Minibinder variants against a Pyrococcus abyssi methyltransferase

The target was methylated-DNA--protein-cysteine methyltransferase from Pyrococcus abyssi.

Target sequence: MLSCESFKIKGREIIICVIWEEGIQGIVYSLDGREFLEKQLSRLISMLNKRGVSLSLKERHSKYPELVFNVLTGKISNEEGFEELSLEGLTDFEIRVYSWLVKNVKRGEVITYGKVAKELKTSALAIGGAMKRNPYPIVVPCHRVVGKKDPWLYTPKPEYKKFLLEVEGWTS

Starting binder sequence: NKRDSPYPDWYSEDDDANFDKESLADAIIQAIKNGGDPRVIEMLIRYLMRVSDDPELFRRIEEAFRANQ

Predicted structure:
């Protein structure tokens, strides 16, 4: 299923799309209108298909866009949102990283790639890869993982990361 | 070419260059066969046309449409 909904936050429109079946299979959002949303959605679908996730792509109204928005605004916790994820197509490593982030890095906080890597006994490069591959932005707080000297390290679109952090009350 | 980039191979500022076009085509074909929303399928085809000129991908999509008539 595919559910999309628009919301207002900080004087901006955010469009949230959720791909789902028995749980959330993936999330995309856009602060830059529908054309950028469609690009993000197409890329998410390609990635989910490559991971062997079964996709119906039938449009259906659901609770999921609002649920993701409520995680963004802090109305519900990241842990509550994480319970709605299917985790379908994730490696054991990705599940360990994402569940650790949701549990240990709270709204309004940040952590470095190196510190996450130390906690999980892996490399900062592997953590960066897991952040890039995250199909559940907002709910799994990849935006809270920052470079030590450059908060925007490995961030192709840093203004989106900045926006999420600002909504959470963090400033660089 | 990212060979001399200071960034890891999985990182790219050009999202289209690192994107798996064959997987998108396969996802479109699956959506056609499984009765996915025609507007979603059209959107995905439009994006694939922007990032790929590989005639084989579009031939496979066209074949899926014909087989589903």
């Amino acid at each position: 299923m595919l559910s999309c909904e628009s919301f207002k936050i900080k004087g901006r429109e955010i469009i949230i799309c959720v791909i789902w079946e028995e749980g959330i299979q993936g999330i995309v959002y856009s602060l830059d209108g529908r054309e950028f949303l469609e690009k993000q959605l197409s890329r998410l679908i390609s990635m989910l298909n490559k991971r062997g996730v079964s996709l119906s792509l039938k449009e259906r109204h659901s609770k999921y866009p609002e649920l993701v928005f409520n995680v963004l605004t802090g109305k519900i916790s990241n842990e509550e949102g994480f319970e709605e994820l299917s985790l379908e197509g994730l490696t054991d490593f990705e599940i360990r990283v994402y569940s650790w982030l949701v549990k240990n890095v709270k709204r309004g906080e940040v952590i470095t790639y190196g510190k996450v890597a130390k906690e999980l006994k892996t490399s900062a490069l592997a953590i960066g890869g897991a952040m890039k591959r995250n199909p559940y932005p907002i709910v799994v707080p990849c935006h809270r993982v920052v470079g030590k000297k450059d908060p925007w390290l490995y961030t192709p679109k840093p203004e989106y990361k900045k926006f999420l952090l600002e909504v959470e009350g963090w400033t660089s | 070419n990212k060979r001399d980039s200071p960034y890891p191979d999985w990182y790219s500022e050009d999202d289209d260059a690192n994107f798996d076009k064959e997987s998108l085509a396969d996802a479109i074909i699956q959506a056609i066969k499984n009765g996915g929303d025609p507007r979603v399928i059209e959107m995905l085809i439009r994006y694939l046309m922007r990032v790929s000129d590989d005639p084989e991908l579009f031939r496979r999509i066209e074949e899926a449409f014909r087989a589903n008539q």

All structures and binding outcomes were computed predictions rather than measurements.

Variant 1. Following Asp15Gln, Ser23Thr and Met43Tyr, the complex showed severely impaired predicted binding. In the starting binder, loop residue Asp15 formed a salt bridge with target Lys132, Ser23 in helix 1 hydrogen-bonded to target Ser46, Asn49 and Lys50, and Met43 in helix 2 lay against target Glu38 and Leu41. The variant could not be placed reliably, so no new contacts explained the loss.

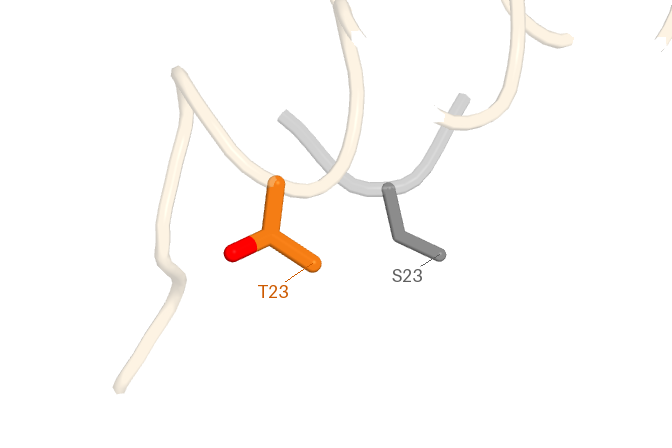
Ser23Thr, with the old binder overlaid on the new pose and no target residue near enough to draw; close-ups show old side chains in gray, new ones in orange and target residues in blue. Here and below, any dashes link polar atoms that lie close in one sampled model; the text counts only contacts that most of the models share.

Variant 2. With Pro8Ile, Ser23Asn and Arg46Asn, the binder was predicted to hold the target less firmly than the parent sequence did. Asn23 kept hydrogen bonds to target Ser46 and Asn49, but neutral Asn46 lost the salt bridge to target Glu38. Position 8 moved from target Leu125 and Tyr154 to Pro156 as the pose shifted. The missing charge pair and a loop no longer stiffened by that proline were both plausible costs.

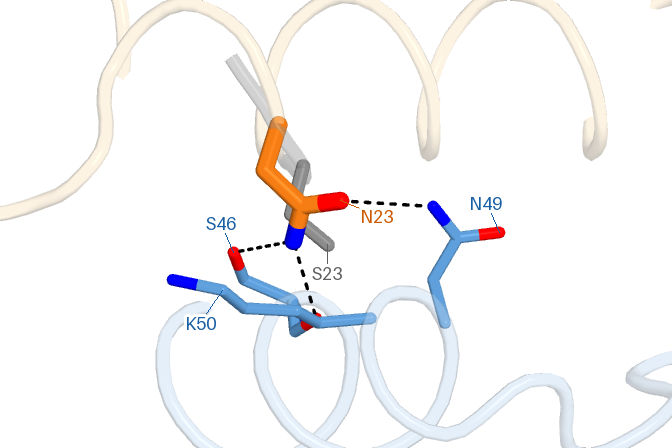
Ser23Asn beside target Ser46, Asn49 and Lys50.

Variant 3. The Phe19Val and Ser23Ala variant fell far short of the parent sequence in predicted binding. Loop residue Phe19 had rested on target Arg43 and Ser46, whereas the smaller valine only grazed Arg43. Ala23 touched target Lys50 but made none of the serine's hydrogen bonds. The binder also shifted, drawing its Pro8 and Trp10 away from target Leu125.

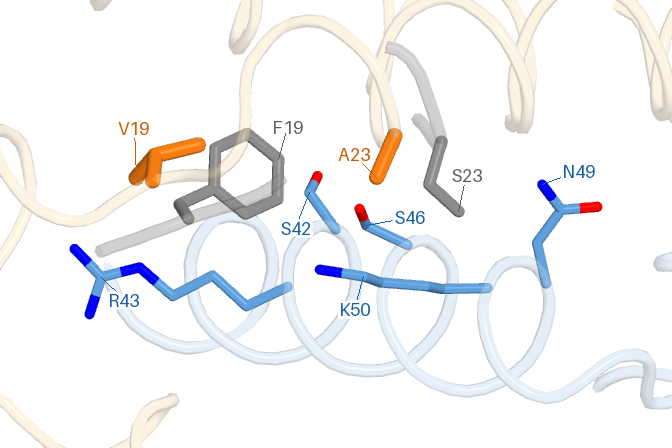
Ser23Ala and Phe19Val with target Ser42, Arg43, Ser46, Asn49 and Lys50.

Variant 4. Following Tyr11Met and Phe19Val, modelled binding was greatly impaired. Tyr11, in the binder's long N-terminal loop, had covered target Tyr154, Thr155 and Pro156, while the methionine lay against target Lys132 instead. Val19 scarcely reached target Arg43 and Ser46. Removing both aromatic rings may have unsettled the loop, since binder Pro8 also left target Leu125 and Tyr154.

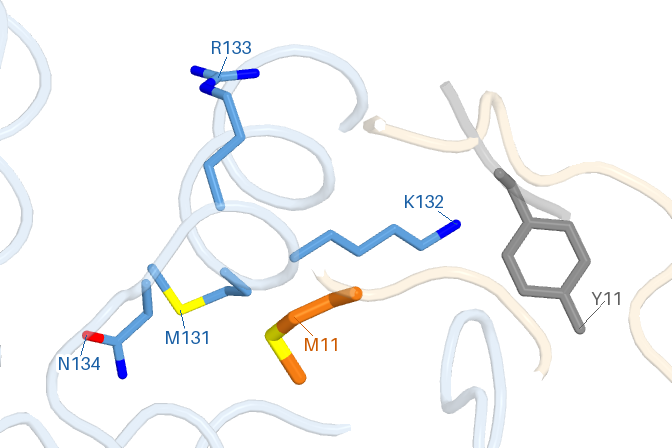
Tyr11Met, with the old binder overlaid on the new pose, near target Met131, Lys132, Arg133 and Asn134.

Variant 5. With Asp16Trp, Asp26Asn and Met43Trp, the binder's predicted hold was far weaker. Trp16 lay against target Lys39 and Arg43 but could not replace the aspartate's salt bridge to Lys39. Position 26 still only brushed target Asn49, and Trp43 met the same target residues as methionine, Glu38 and Leu41. The added bulk apparently did not make up for the lost charge pair.

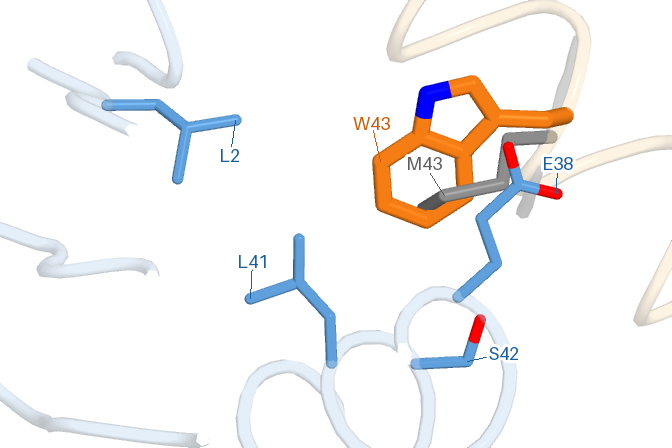
Met43Trp among target Leu2, Glu38, Leu41 and Ser42.

Variant 6. The Tyr7Phe, Asp26Thr and Met43His variant's computed binding underperformed the parent sequence by a wide margin. Tyr7 had contacted target Tyr154, Asp26 had skirted target Asn49, and Met43 had met target Glu38 and Leu41. No dependable pose emerged for comparison. Like variants 1 and 5, this one placed a ring at binder position 43, suggesting a poor fit there, although other edits were present each time.

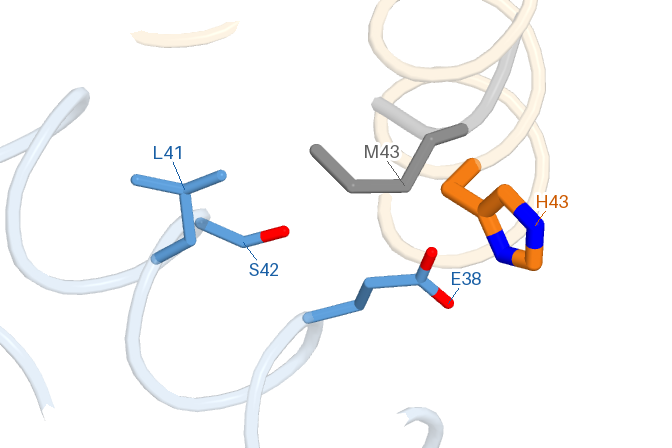
Met43His with target Glu38, Leu41 and Ser42.

Variant 7. Following Phe19Tyr and Tyr47Leu, the complex showed much poorer predicted binding. Binder Phe19 and Tyr47 had both leaned on target Arg43, with Tyr47 also reaching from helix 2 to target Lys39 and Ser42. Leucine offers less surface to lay along a helix, but the variant's placement was too uncertain to show whether that mattered.

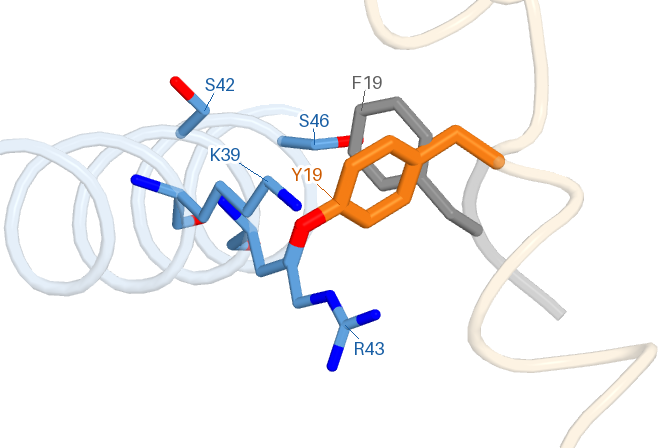
Phe19Tyr near target Lys39, Ser42, Arg43 and Ser46.

Variant 8. With Asp37His, Arg39Asn and Tyr47Val, the modelled binder held the target far less firmly. His37, in the loop between the helices, kept the backbone hydrogen bond to target Leu57 and replaced a like-charge approach to target Glu59 with a hydrogen bond. Asn39 made only a marginal contact with that glutamate. Val47 touched target Glu38, Lys39 and Ser42 but no longer reached Arg43, making the lost tyrosine a likely contributor.

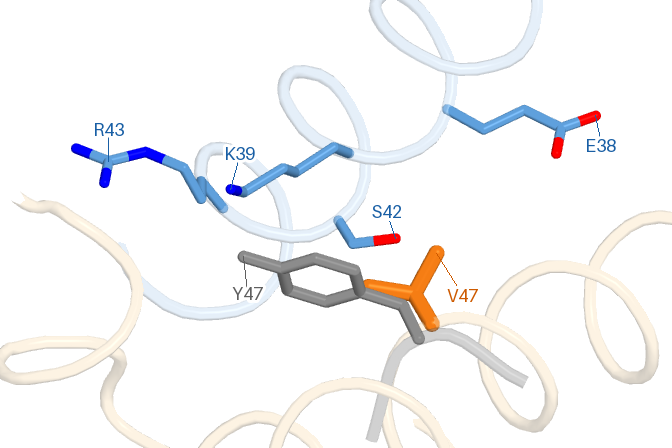
Tyr47Val against target Glu38, Lys39, Ser42 and Arg43.

Variant 9. The Ser23Ala and Asp37Ser variant outperformed the parent sequence in predicted binding. Ser37 retained the backbone pairing with target Leu57 and hydrogen-bonded to target Glu59, where aspartate had put two negative charges together. Ala23 contacted target Lys50 and kept a backbone hydrogen bond to Asn49, while binder Leu24 settled onto target Ser46. Relief of charge repulsion was a reasonable explanation, though neither edit was tested alone. This variant became the parent sequence.

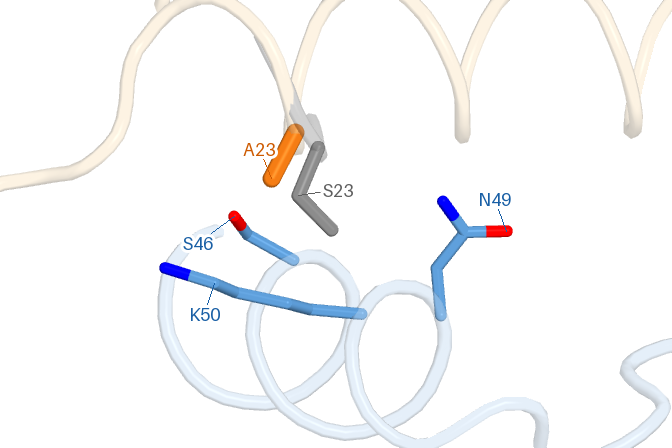
Ser23Ala beside target Ser46, Asn49 and Lys50.

Variant 10. Following Phe19Val and Gln30Glu, predicted binding was sharply impaired. Glu30, in helix 1, turned a faint contact with target Asn49 into a hydrogen bond, while Val19 kept target Arg43 but lost Ser46. The pose shifted, breaking the salt bridges from binder Asp16 to target Arg43 and from binder Arg50 to target Glu35. Those losses may have outweighed the new bond.

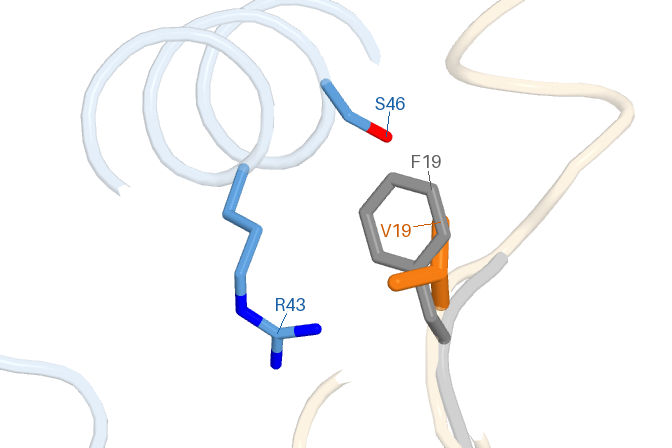
Phe19Val with target Arg43 and Ser46.

Variant 11. With Tyr11Met, Asp26Asn and Met43Ile, the binder was predicted to hold the target slightly more firmly. Met11 stayed on target Tyr154 and exchanged Pro156 for Thr155, and Asn26 remained at the fringe of target Asn49. Ile43 kept target Glu38 but lost Leu41. The contacts did not explain the small gain, though aliphatic side chains appeared acceptable at positions 11 and 43. All three edits were carried forward.

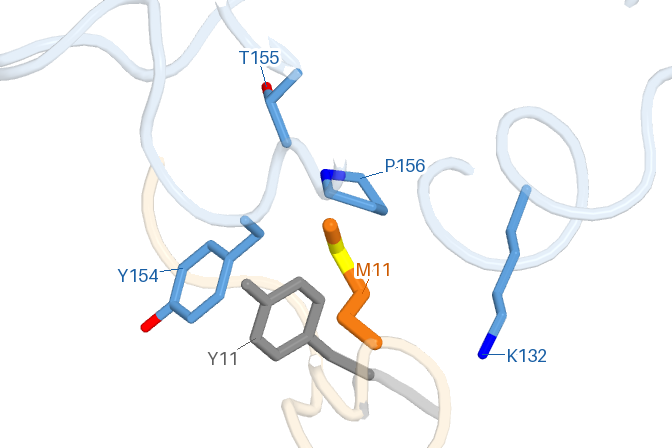
Tyr11Met near target Lys132, Tyr154, Thr155 and Pro156.

Variant 12. The Asp4Ser and Pro6Lys variant's modelled binding roughly paralleled that of the parent sequence. Asp4 had grazed target Tyr154 and Pro6 had rested on target Tyr113 and Tyr154, but neither replacement made a lasting contact. New salt bridges from binder Asp14 to target Lys132 and from binder Asp15 to target Lys39 may have compensated. The edits were not kept.

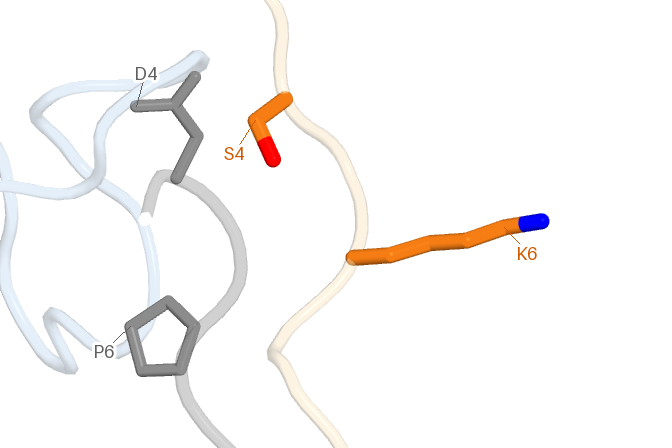
Pro6Lys and Asp4Ser, with the old binder overlaid on the new pose and no target residue within drawing range.

Variant 13. Following Gln30Glu, Leu44Ala and Asp53Lys, the complex showed improved predicted binding. Glu30 hydrogen-bonded to target Ser54, where glutamine had only skimmed Asn49 and Leu55. Ala44 gave up most of the leucine's contact with target Ser42 and Ile45, and position 53 had no stable partner before or after. In the shifted pose, binder Ala23, Leu24 and Ala31 gained contacts with target Asn49, Ile45 and Leu57, respectively. The smaller residue at 44 may have let helix 1 settle closer, but it was not tested separately. All three edits entered the parent sequence.

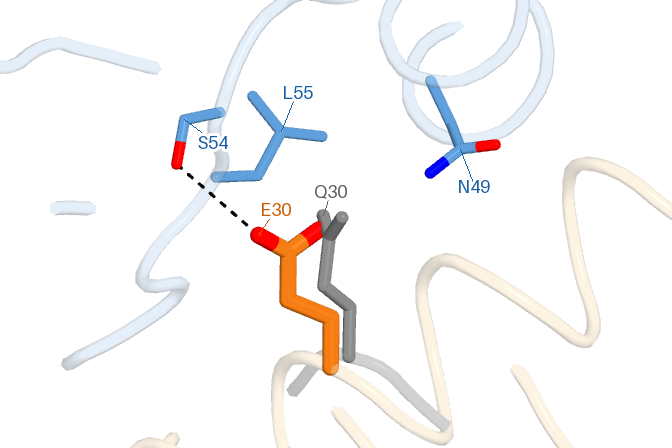
Gln30Glu with target Asn49, Ser54 and Leu55.

Variant 14. With Glu30Gln and Arg39Glu, the binder's computed hold was much weaker. Gln30 traded the hydrogen bond to target Ser54 for one to the backbone of target Leu55. Arg39, in helix 2, had formed a salt bridge with target Glu59 despite lying near target Arg34. Glutamate turned that pairing into a meeting of like charges, which probably contributed to the decline.

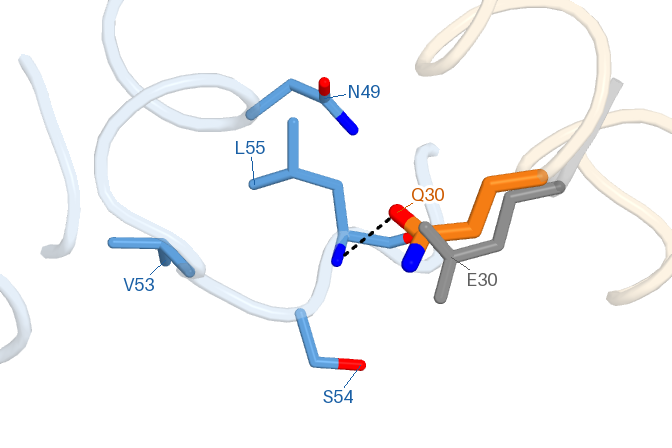
Glu30Gln among target Asn49, Val53, Ser54 and Leu55.

Variant 15. The Met11Gln and Glu13Asp variant about matched the parent sequence in predicted binding. Position 11 moved from target Tyr154 to Pro156, which Asp13 touched just as glutamate had. Binder Arg39 lost both its salt bridge to target Glu59 and its unfavorable approach to target Arg34, changes that may have offset each other. The parent sequence was retained.

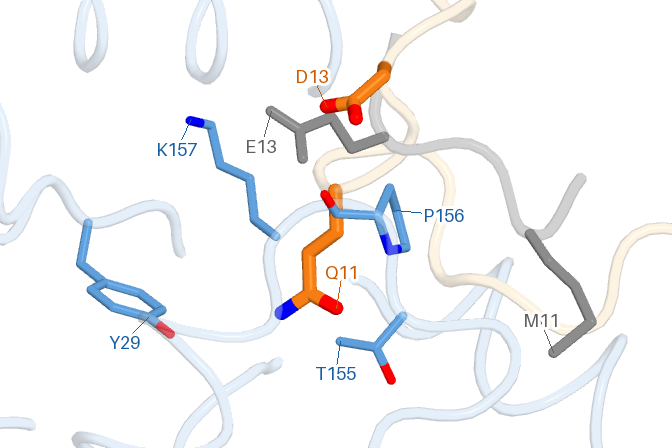
Met11Gln and Glu13Asp, with the old binder overlaid on the new pose, near target Tyr29, Thr155, Pro156 and Lys157.

Variant 16. Following Tyr7Ser, Asp15Val and Asn26Leu, modelled binding was impaired. Ser7 hydrogen-bonded to target Lys132 in place of the tyrosine's contact with Tyr154. Val15 touched target Arg43 without the former salt bridge, and Leu26 stayed peripheral to target Asn49. Binder Ala23 lost target Asn49 and binder Glu30 lost target Ser54, so part of the cost may have come from poorer seating of helix 1.

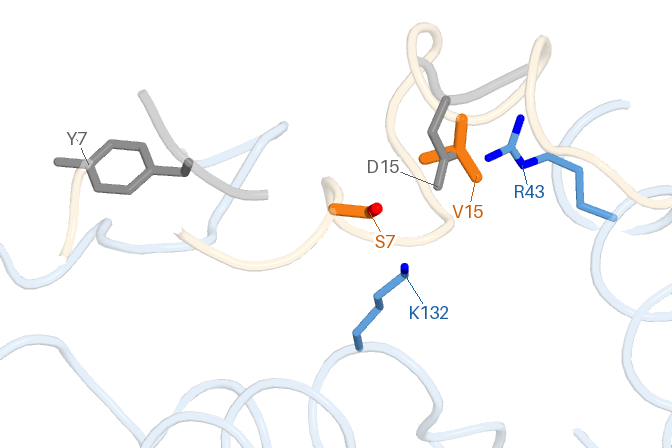
Tyr7Ser and Asp15Val, with the old binder overlaid on the new pose, beside target Arg43 and Lys132.

Variant 17. With Glu13Asp and Asp15Asn, the binder was expected to hold the target about as firmly as before. Asn15 replaced the salt bridge to target Arg43 with a backbone hydrogen bond. Asp13 left target Pro156 for Phe36 and Lys39 and formed a salt bridge with target Lys157. The charge at position 15 thus seemed dispensable in this setting. The variant was not adopted.

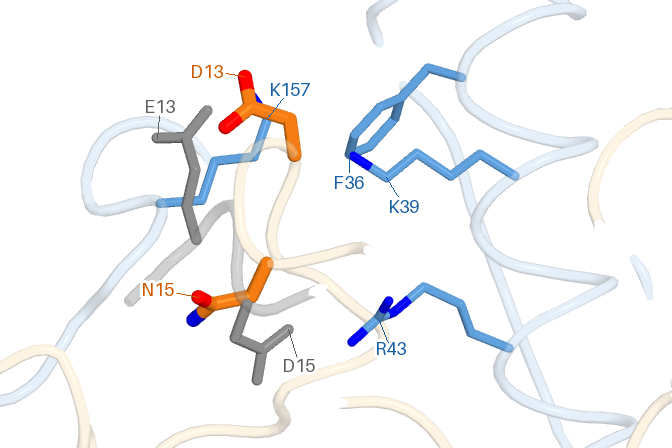
Glu13Asp and Asp15Asn, with the old binder overlaid on the new pose, among target Phe36, Lys39, Arg43 and Lys157.

Variant 18. The Met11Tyr, Glu13Asp and Glu30Gln variant's predicted binding was roughly level with that of the parent sequence. Where methionine had touched target Tyr154, Tyr11 entered a largely hydrophobic patch that included target Val28, Tyr29, Phe36, Pro137 and Tyr160. Asp13 left target Pro156 to pair with Lys39 and Lys157, while Gln30 lost the hydrogen bond to target Ser54. The richer loop contacts brought no net gain, and the parent sequence stayed in place.

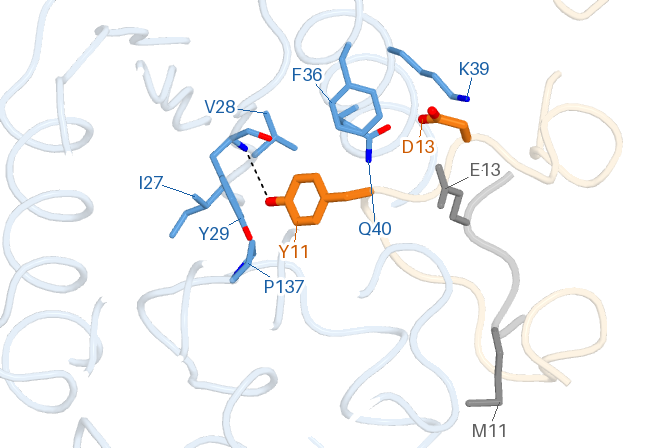
Met11Tyr and Glu13Asp, with the old binder overlaid on the new pose, among target Ile27, Val28, Tyr29, Phe36, Lys39, Gln40 and Pro137.

Variant 19. Following Asp15Asn and Phe19Val, the complex showed slightly improved predicted binding. Asn15 gave up the salt bridge to target Arg43 for a glancing contact, and Val19 kept target Arg43 but lost Ser46 as the pose shifted. These losses did not explain the gain. Phe19Val had accompanied large declines in variants 3, 4 and 10, so its effect probably depended on the surrounding sequence. Both edits were kept.

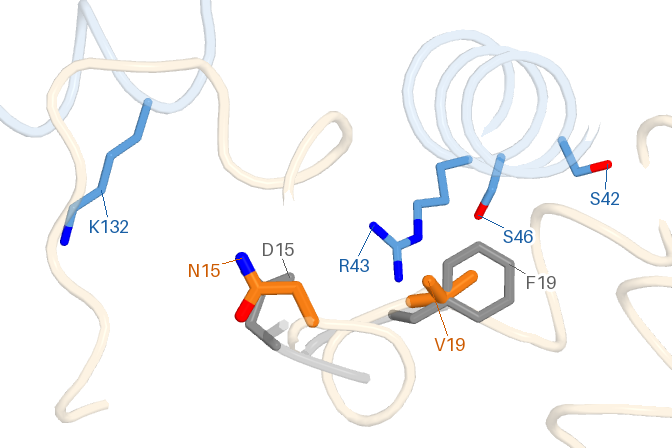
Phe19Val and Asp15Asn with target Ser42, Arg43, Ser46 and Lys132.

Variant 19 was the best design overall, with predicted binding far better than the start's and a confidently modelled interface. It carried Tyr11Met, Asp15Asn, Phe19Val, Ser23Ala, Asp26Asn, Gln30Glu, Asp37Ser, Met43Ile, Leu44Ala and Asp53Lys.

Final binder sequence: NKRDSPYPDWMSEDNDANVDKEALANAIIEAIKNGGSPRVIEIAIRYLMRVSKDPELFRRIEEAFRANQ

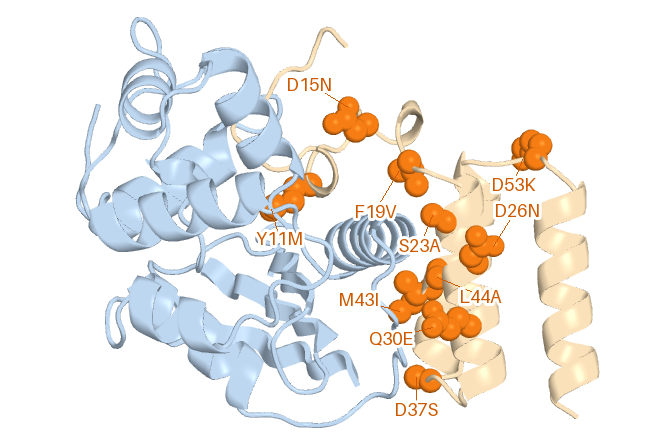
The whole final complex, with the target in pale blue, the binder in pale orange and side chains that differ from the start as orange spheres.

Against this target, the predictions favored a compact, nonpolar face on helix 1. Binder Ala23, Leu24, Ala27 and Ala31 lay along target Ile45, Ser46, Asn49, Lys50 and Leu57, with binder Glu30 hydrogen-bonding to target Ser54. Near target Glu59, they favored a neutral hydrogen-bonding residue at binder position 37 and a positive one at 39. On helix 2, the preferred combination was aliphatic residues at 40 and 43, alanine at 44, and Tyr47 spanning target Lys39, Ser42 and Arg43.

In the binder's loop, the final model placed acidic residues opposite basic ones: Glu13 with target Lys157, Asp16 with target Lys39 and Arg43, and Asp20 with target Lys50. Binder Trp10 and Met11 supplied large hydrophobic side chains to the patch around target Val28, Tyr29, Met47 and Pro137, although this loop moved often and its exact partners were less certain. The predictions argued against negative charge at binder positions 37 and 39, rings at 43 and smaller aliphatic replacements for Tyr47, and they accepted valine at 19 only in the last background tested. Because every variant combined edits, each of these preferences remained an inference.